# Nanobody mutations against a YybH family protein

The target was a YybH family protein from Pseudomonadota: MPDSRPQDAHRNFEDAFNSGDIEALFALYAVDARLVSDSGRVAIGHDAIREELVGLFAIKGRMTVQTLSAVQAGDIAMLRAEWRLDGLGPDDQPVAVSGKTSEVVLRQPGGNGSTSSITRMARNN

Starting nanobody, numbered sequentially rather than by an antibody scheme: QLQLVESGGGLVQAGGSMRLSCAASRNIGRNGMGWHRQAPGKQRELVAKIGVIFDIYADSVKGRFTISRDNTKNTVYLQMNSLKVEDTAVYYCAAFDLDTTETYWGQGTQVTVSS

Co-folded model of the target and the binder:
Amino acid sequence: MPDSRPQDAHRNFEDAFNSGDIEALFALYAVDARLVSDSGRVAIGHDAIREELVGLFAIKGRMTVQTLSAVQAGDIAMLRAEWRLDGLGPDDQPVAVSGKTSEVVLRQPGGNGSTSSITRMARNN
Amino acid sequence: QLQLVESGGGLVQAGGSMRLSCAASRNIGRNGMGWHRQAPGKQRELVAKIGVIFDIYADSVKGRFTISRDNTKNTVYLQMNSLKVEDTAVYYCAAFDLDTTETYWGQGTQVTVSS
């Protein structure tokens, strides 16, 4: 079994989020990564992506990420996932939110596994 | 310091629509803005949050509610369509301060959905 699969990015995201390690979470994004919402808003580069991730952390709850599909061509993979935050948020208020995302993951030359431009999209189903 | 004032609530029949507004006393362009609600006898729950890039919705309102903002008016909106009786609640505008991690709340506006 390969040591690194493209869908490992989803597991790594889940683990980093649930450990509270925002730096580990941030490290999953390439320096030139972009987040794109369904409304067409774009976060480009590490500073803007960090602001978005801090906002996500502020919701709290326990993250689960389920891979829906992974299609790989060479060093590039397109991933789809469903994420969910459940449990208690700030002030112990219940939280139950979720979304779907797509990611493009690029395996870096000579690296330990996937490094990537990650595109994240929330879609209503 | 930051003041939030909700408006637009009232009585509506099930299946109807309503738009809530939240006017902020100062610029809210990069604040984490959202709507929460508290039904009688229940805890306050997150309904929708508009972030820097990404909007988040509670599962119970997806496809029916839309959060948006107009930074030129320092105003956040909640468009509520296909309303159900279980949407009856006091709706609160909230602003998340990224520096202090505190949440500022408006006074709330009552939404009552009748069958």

All structures and outcomes described here were predicted by a model, and none was measured in an experiment.

## I53V, F54L and D55E

The first candidate combined I53V, F54L and D55E in CDR2 and was predicted to boost binding. Binder I53 had packed against target S37, R41, V42 and A43, and the smaller valine kept R41 and A43. Binder F54 had lain against target W83, R120, M121 and A122, whereas leucine settled among L35, S37, E52 and M121. At position 55, a salt bridge to target R41 gave way to hydrogen bonds with S39 and the D38 backbone.

Elsewhere, binder R44, L46 and T103 gained contacts with target D91, V95 and P90, respectively, while binder K49 and D59 lost contacts with target I59 and A96. No single mutation could be credited, and all three entered the baseline.

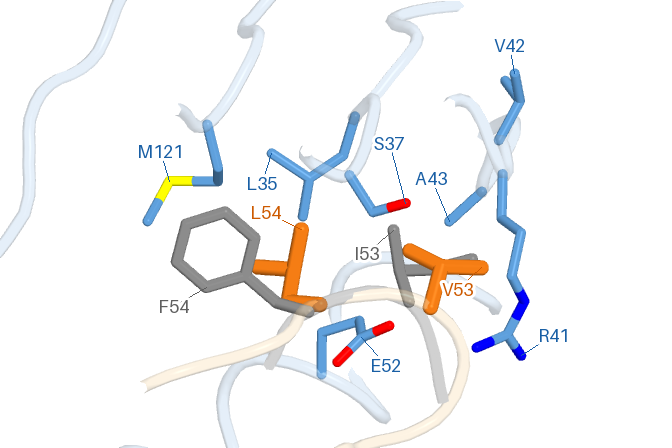
I53V and F54L near target L35, S37, R41, E52 and M121, with old side chains in gray, new ones in orange and target residues in blue. These views use one predicted model apiece and draw its polar contacts as dashes; the discussion ignores those that don't recur across predictions.

## L54Y

L54Y was predicted to diminish binding sharply. The leucine had packed against target L35, S37, E52 and M121, but with tyrosine the nanobody could not be placed reliably. Phenylalanine had fitted in the starting design, so the polar hydroxyl may have mattered more than the ring. Leucine stayed.

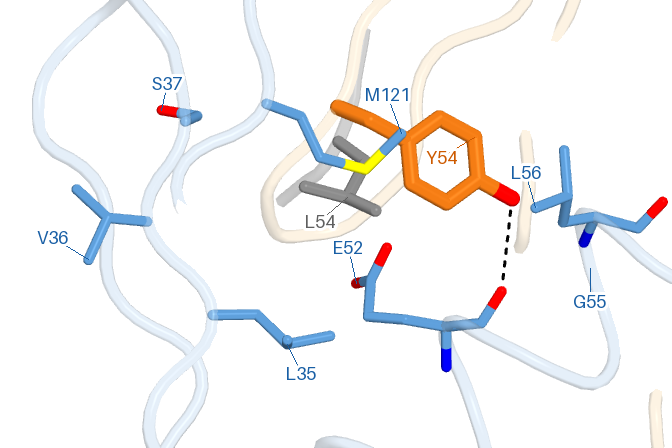
L54Y with target L35, S37, E52, L56 and M121.

## G51N

With G51N in CDR2, the candidate was expected to be a much weaker binder. The glycine had only grazed target E52, and the mutant gave no dependable complex. There may have been no room for a side chain, or the loop may have needed glycine's backbone flexibility. The mutation was dropped.

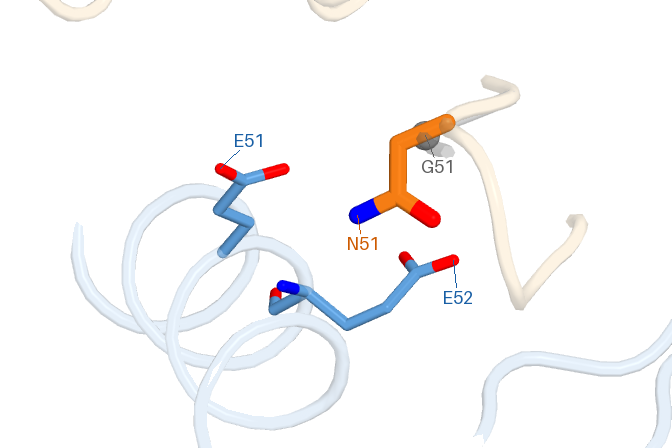
G51N overlaid on the baseline pose, beside target E51 and E52.

## L54R

The predicted effect of L54R was strongly negative. No trustworthy binding mode emerged, but burying a charge where leucine had met the hydrophobic target residues L35 and M121 would plausibly be costly. The baseline was unchanged.

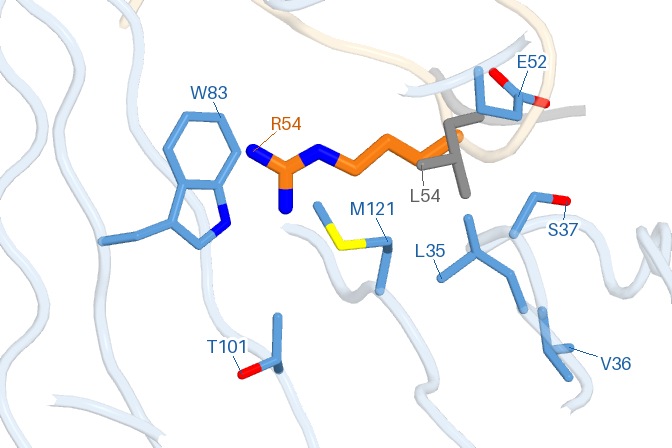
L54R overlaid on the baseline pose, among target L35, S37, E52, W83 and M121.

## T103D

T103D, in CDR3, was predicted to weaken binding. Threonine had rested against target P90, whereas aspartate found no lasting partner, perhaps because a carboxylate is a poor match for a proline ring. Binder D59 regained its backbone hydrogen bond with target A96, but binder V52 and I56 lost their packing against target E52 and W83. Threonine was retained.

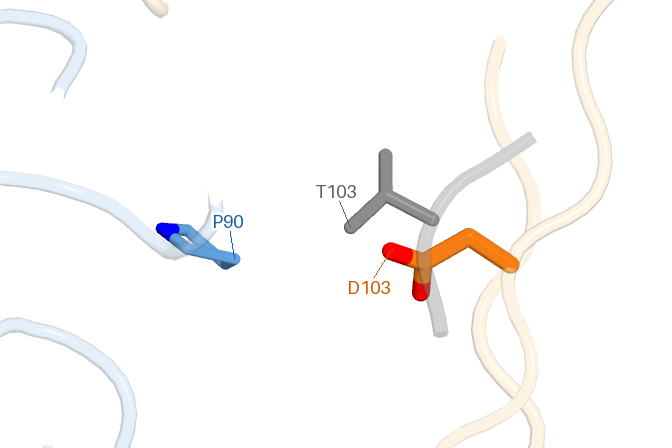
T103D and target P90.

## I50E

For I50E in CDR2, the predicted effect was negative. Isoleucine had made only marginal contact with target R41, and glutamate formed a salt bridge with it, so the contacts alone did not explain the result. Losing a hydrophobic side chain that supported the nanobody's own fold may have outweighed the new ion pair. The candidate was set aside.

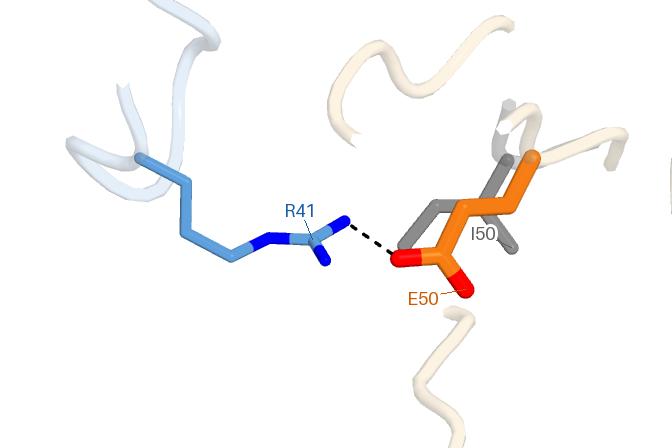
I50E next to target R41.

## V52N

V52N in CDR2 was predicted to strengthen binding. Valine had packed against target E51 and E52 and made backbone hydrogen bonds to R41 and E52. Asparagine kept only the bond to E52, while binder F65 gained a backbone hydrogen bond to target R123. These contacts offered no clear explanation, though a polar amide might sit more comfortably than valine beside two glutamates. V52N joined the baseline.

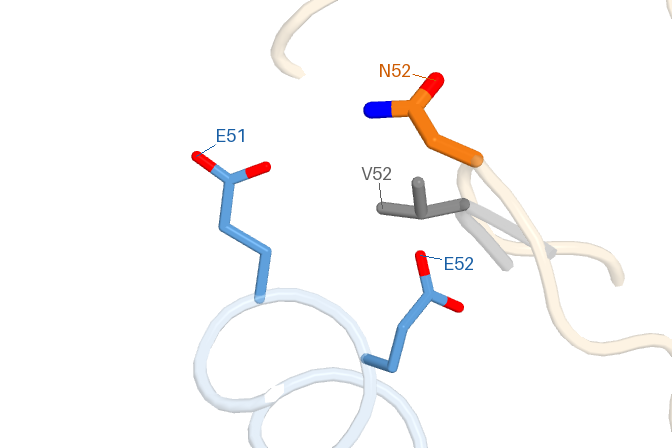
V52N alongside target E51 and E52.

## N31S, G32L and G51N

Together, N31S and G32L in CDR1 and G51N in CDR2 were predicted to weaken binding greatly. Neither CDR1 residue had been in stable contact with the target, and the candidate had no reliable docked structure. G51N had been just as disruptive alone and was the likely cause, which left the other two unjudged. The combination was not adopted.

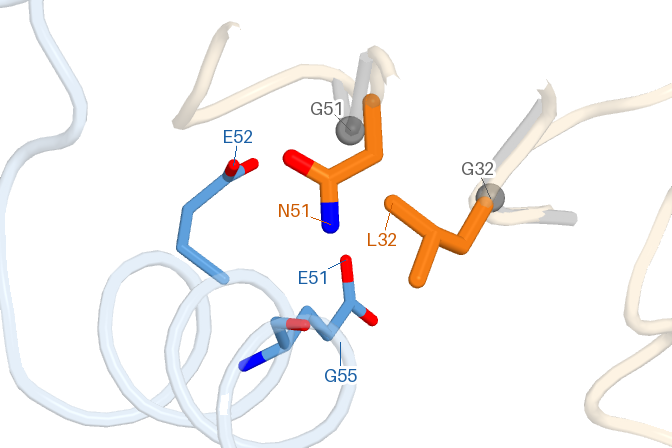
G51N and G32L superimposed on the baseline pose, with target E51, E52 and G55.

## Y57F

Y57F in CDR2 left predicted binding essentially unchanged. Tyrosine had both packed against target R123 and hydrogen-bonded to it, and phenylalanine preserved just the packing. In this background the hydroxyl appeared to contribute little. The baseline kept tyrosine.

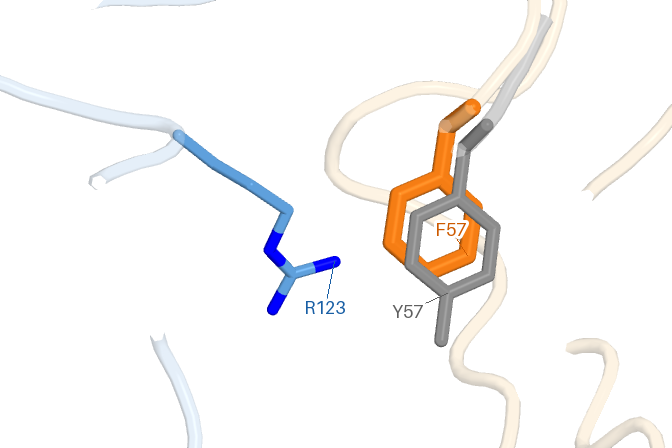
Y57F beside target R123.

## G32L

On its own, G32L had a positive predicted effect. Glycine had made no persistent contact, while leucine reached just far enough to brush V54 and G55 on a target helix, and binder L98 began packing against target E51. Hydrogen bonds from binder K49, E55 and Y57 to target G55, S39 and R123, respectively, were lost. Better nonpolar coverage of the helix may have more than repaid those losses. G32L was carried forward.

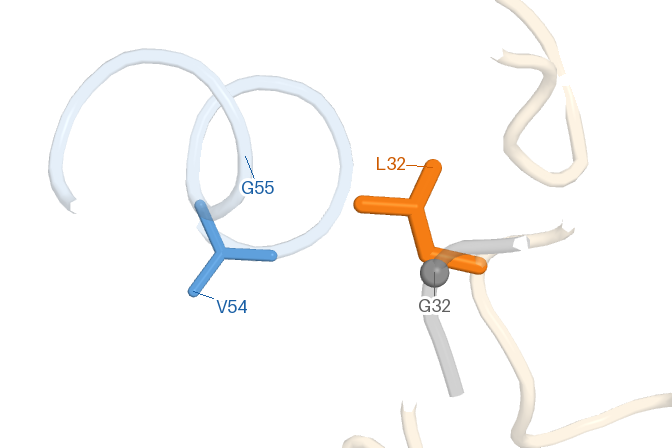
G32L with target V54 and G55.

## R30K

The candidate carrying R30K in CDR1 was expected to be a weaker binder. Arginine had formed a salt bridge with target E51, but lysine held no consistent contact despite having the same charge. The pairing probably depended on arginine's longer reach and broad guanidinium group. Binder E55 recovered its hydrogen bond to target S39, evidently without making up the difference, and arginine stayed.

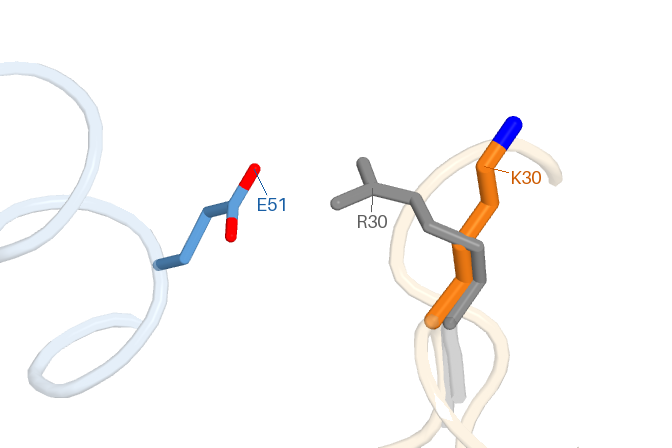
R30K and target E51.

## G51N, L54M and F96Y

Combining G51N, L54M and F96Y was predicted to diminish binding severely. In the baseline, binder L54 had packed against target E52 and M121, and F96 in CDR3 against target V54. The mutant complex was too uncertain to show what replaced those contacts. Since G51N could account for the result by itself, little could be concluded about methionine or tyrosine. None of the three was kept.

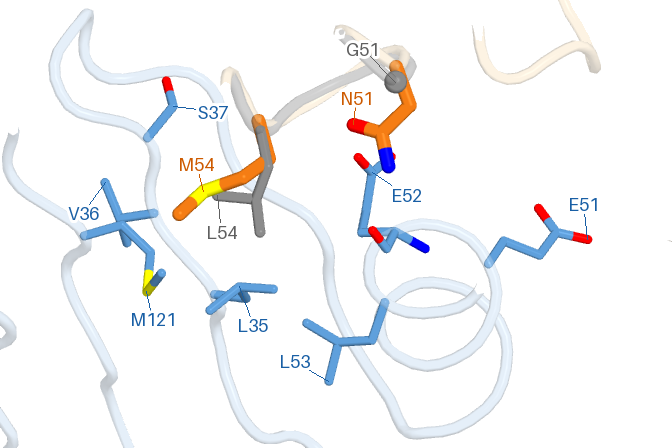
L54M and G51N laid onto the baseline pose, near target L35, S37, E51, E52 and M121.

## L98F

L98F in CDR3 gave a candidate expected to be a stronger binder. Leucine had packed only against target E51, whereas phenylalanine spanned both E51 and V54, about a helical turn apart. The broad ring probably covered this face of the helix more fully. Binder I56 also gained packing against target G55, while binder F65 lost its backbone hydrogen bond to target R123. This candidate became the baseline.

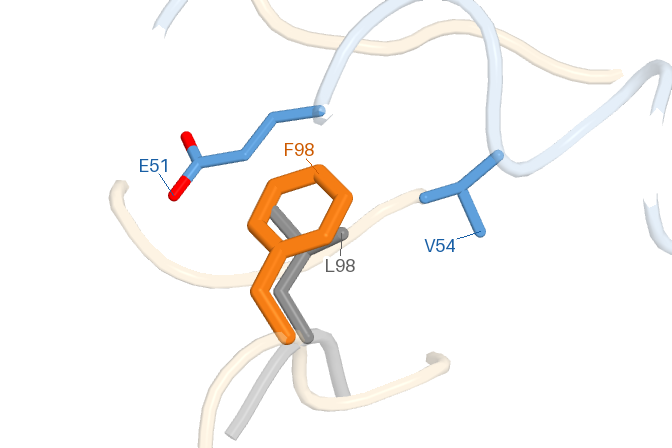
L98F alongside target E51 and V54.

## R30N, G51H and L54V

The predicted effect of R30N, G51H and L54V together was strongly negative. No credible complex was obtained, and each mutation was a possible cause. R30N removed the charge that paired with target E51, G51H put a ring in place of glycine, and L54V shortened the side chain that reached target M121. Their contributions could not be separated, and the baseline stood.

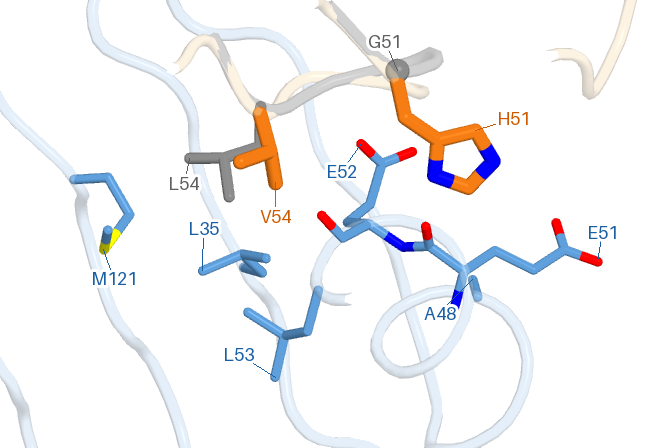
L54V and G51H overlaid on the baseline pose, with target L35, E51, E52 and M121.

## Y57F with G32L and L98F present

Tried on the updated baseline, Y57F was predicted to weaken binding greatly. Both rings packed against target R123, so the local contacts did not account for the drop. The losses lay nearby in CDR2, where binder V53 gave up its backbone hydrogen bond to target R41 and binder E55 its salt bridge to the same residue. A previously neutral mutation may therefore have shifted the loop in this new background. Tyrosine was again retained.

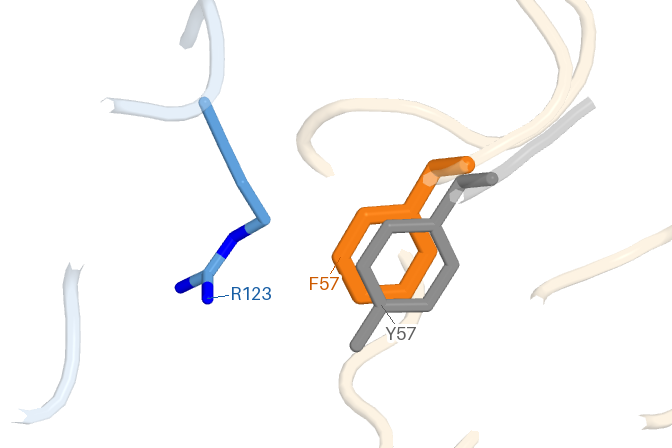
Y57F and target R123.

## L54K

L54K was predicted to diminish binding by a wide margin. Leucine had packed against target E52 and M121, and the lysine candidate could not be docked with confidence. As with arginine, the nearby glutamate apparently did not compensate for placing a charge in a site suited to a nonpolar group. The mutation was discarded.

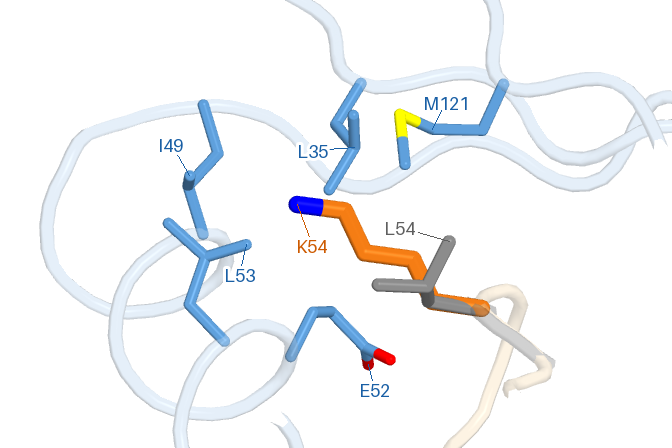
L54K superimposed on the baseline pose, among target L35, I49, E52, L53 and M121.

## G51N with G32L, V52N and L98F present

Repeated in this background, G51N was again expected to give a much weaker binder. Glycine still made only glancing contact with target E52, and asparagine again left the complex poorly defined. The intervening mutations had seemingly not relaxed the constraint at this position, so glycine remained.

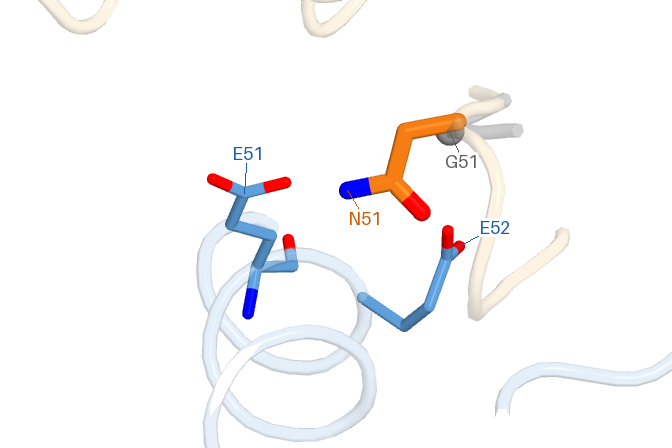
G51N laid onto the baseline pose, next to target E51 and E52.

## The resulting design

The best design overall carried G32L, V52N, I53V, F54L, D55E and L98F. It was expected to be a much stronger binder than the starting nanobody, and its interface was modelled with confidence.

Final sequence: QLQLVESGGGLVQAGGSMRLSCAASRNIGRNLMGWHRQAPGKQRELVAKIGNVLEIYADSVKGRFTISRDNTKNTVYLQMNSLKVEDTAVYYCAAFDFDTTETYWGQGTQVTVSS

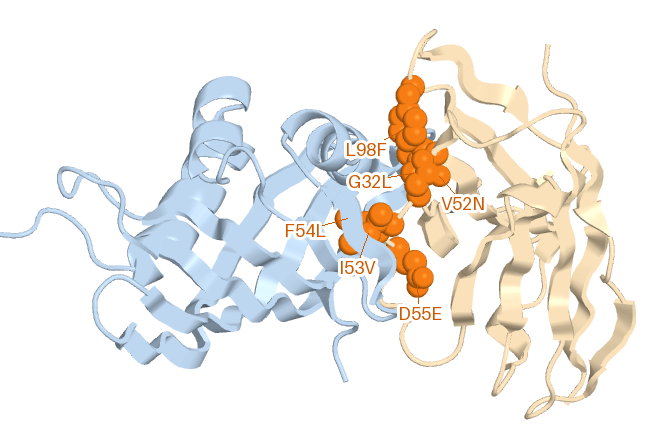
The whole final complex, with the target in pale blue, the binder in pale orange and side chains that differ from the start as orange spheres.

## What the predictions favored

CDR2 formed the center of the modelled interface, with binder N52, V53 and L54 making backbone hydrogen bonds to target E52, and the first two also to R41. The predictions favored glycine at binder position 51, asparagine over valine at 52, and a nonpolar side chain at 54, where leucine met target M121. Binder E55 paired with target R41, and tyrosine was the safer choice at 57, against target R123.

Along the target helix bearing E51, V54 and G55, the predictions favored arginine at binder position 30 for the salt bridge, leucine at 32 and phenylalanine at 98, with binder F96 also packing there. The framework supplied contacts that were never tested by mutation: binder R44 with target D91, L46 with target V95, D59 with target R84 and A96 to S98, and K62 with target S98.

The predictions argued most strongly against asparagine at 51, against tyrosine or a positive charge at 54, and against Y57F in the final background. They also disfavored lysine at 30 and acidic residues at 50 and 103, even where a new salt bridge formed.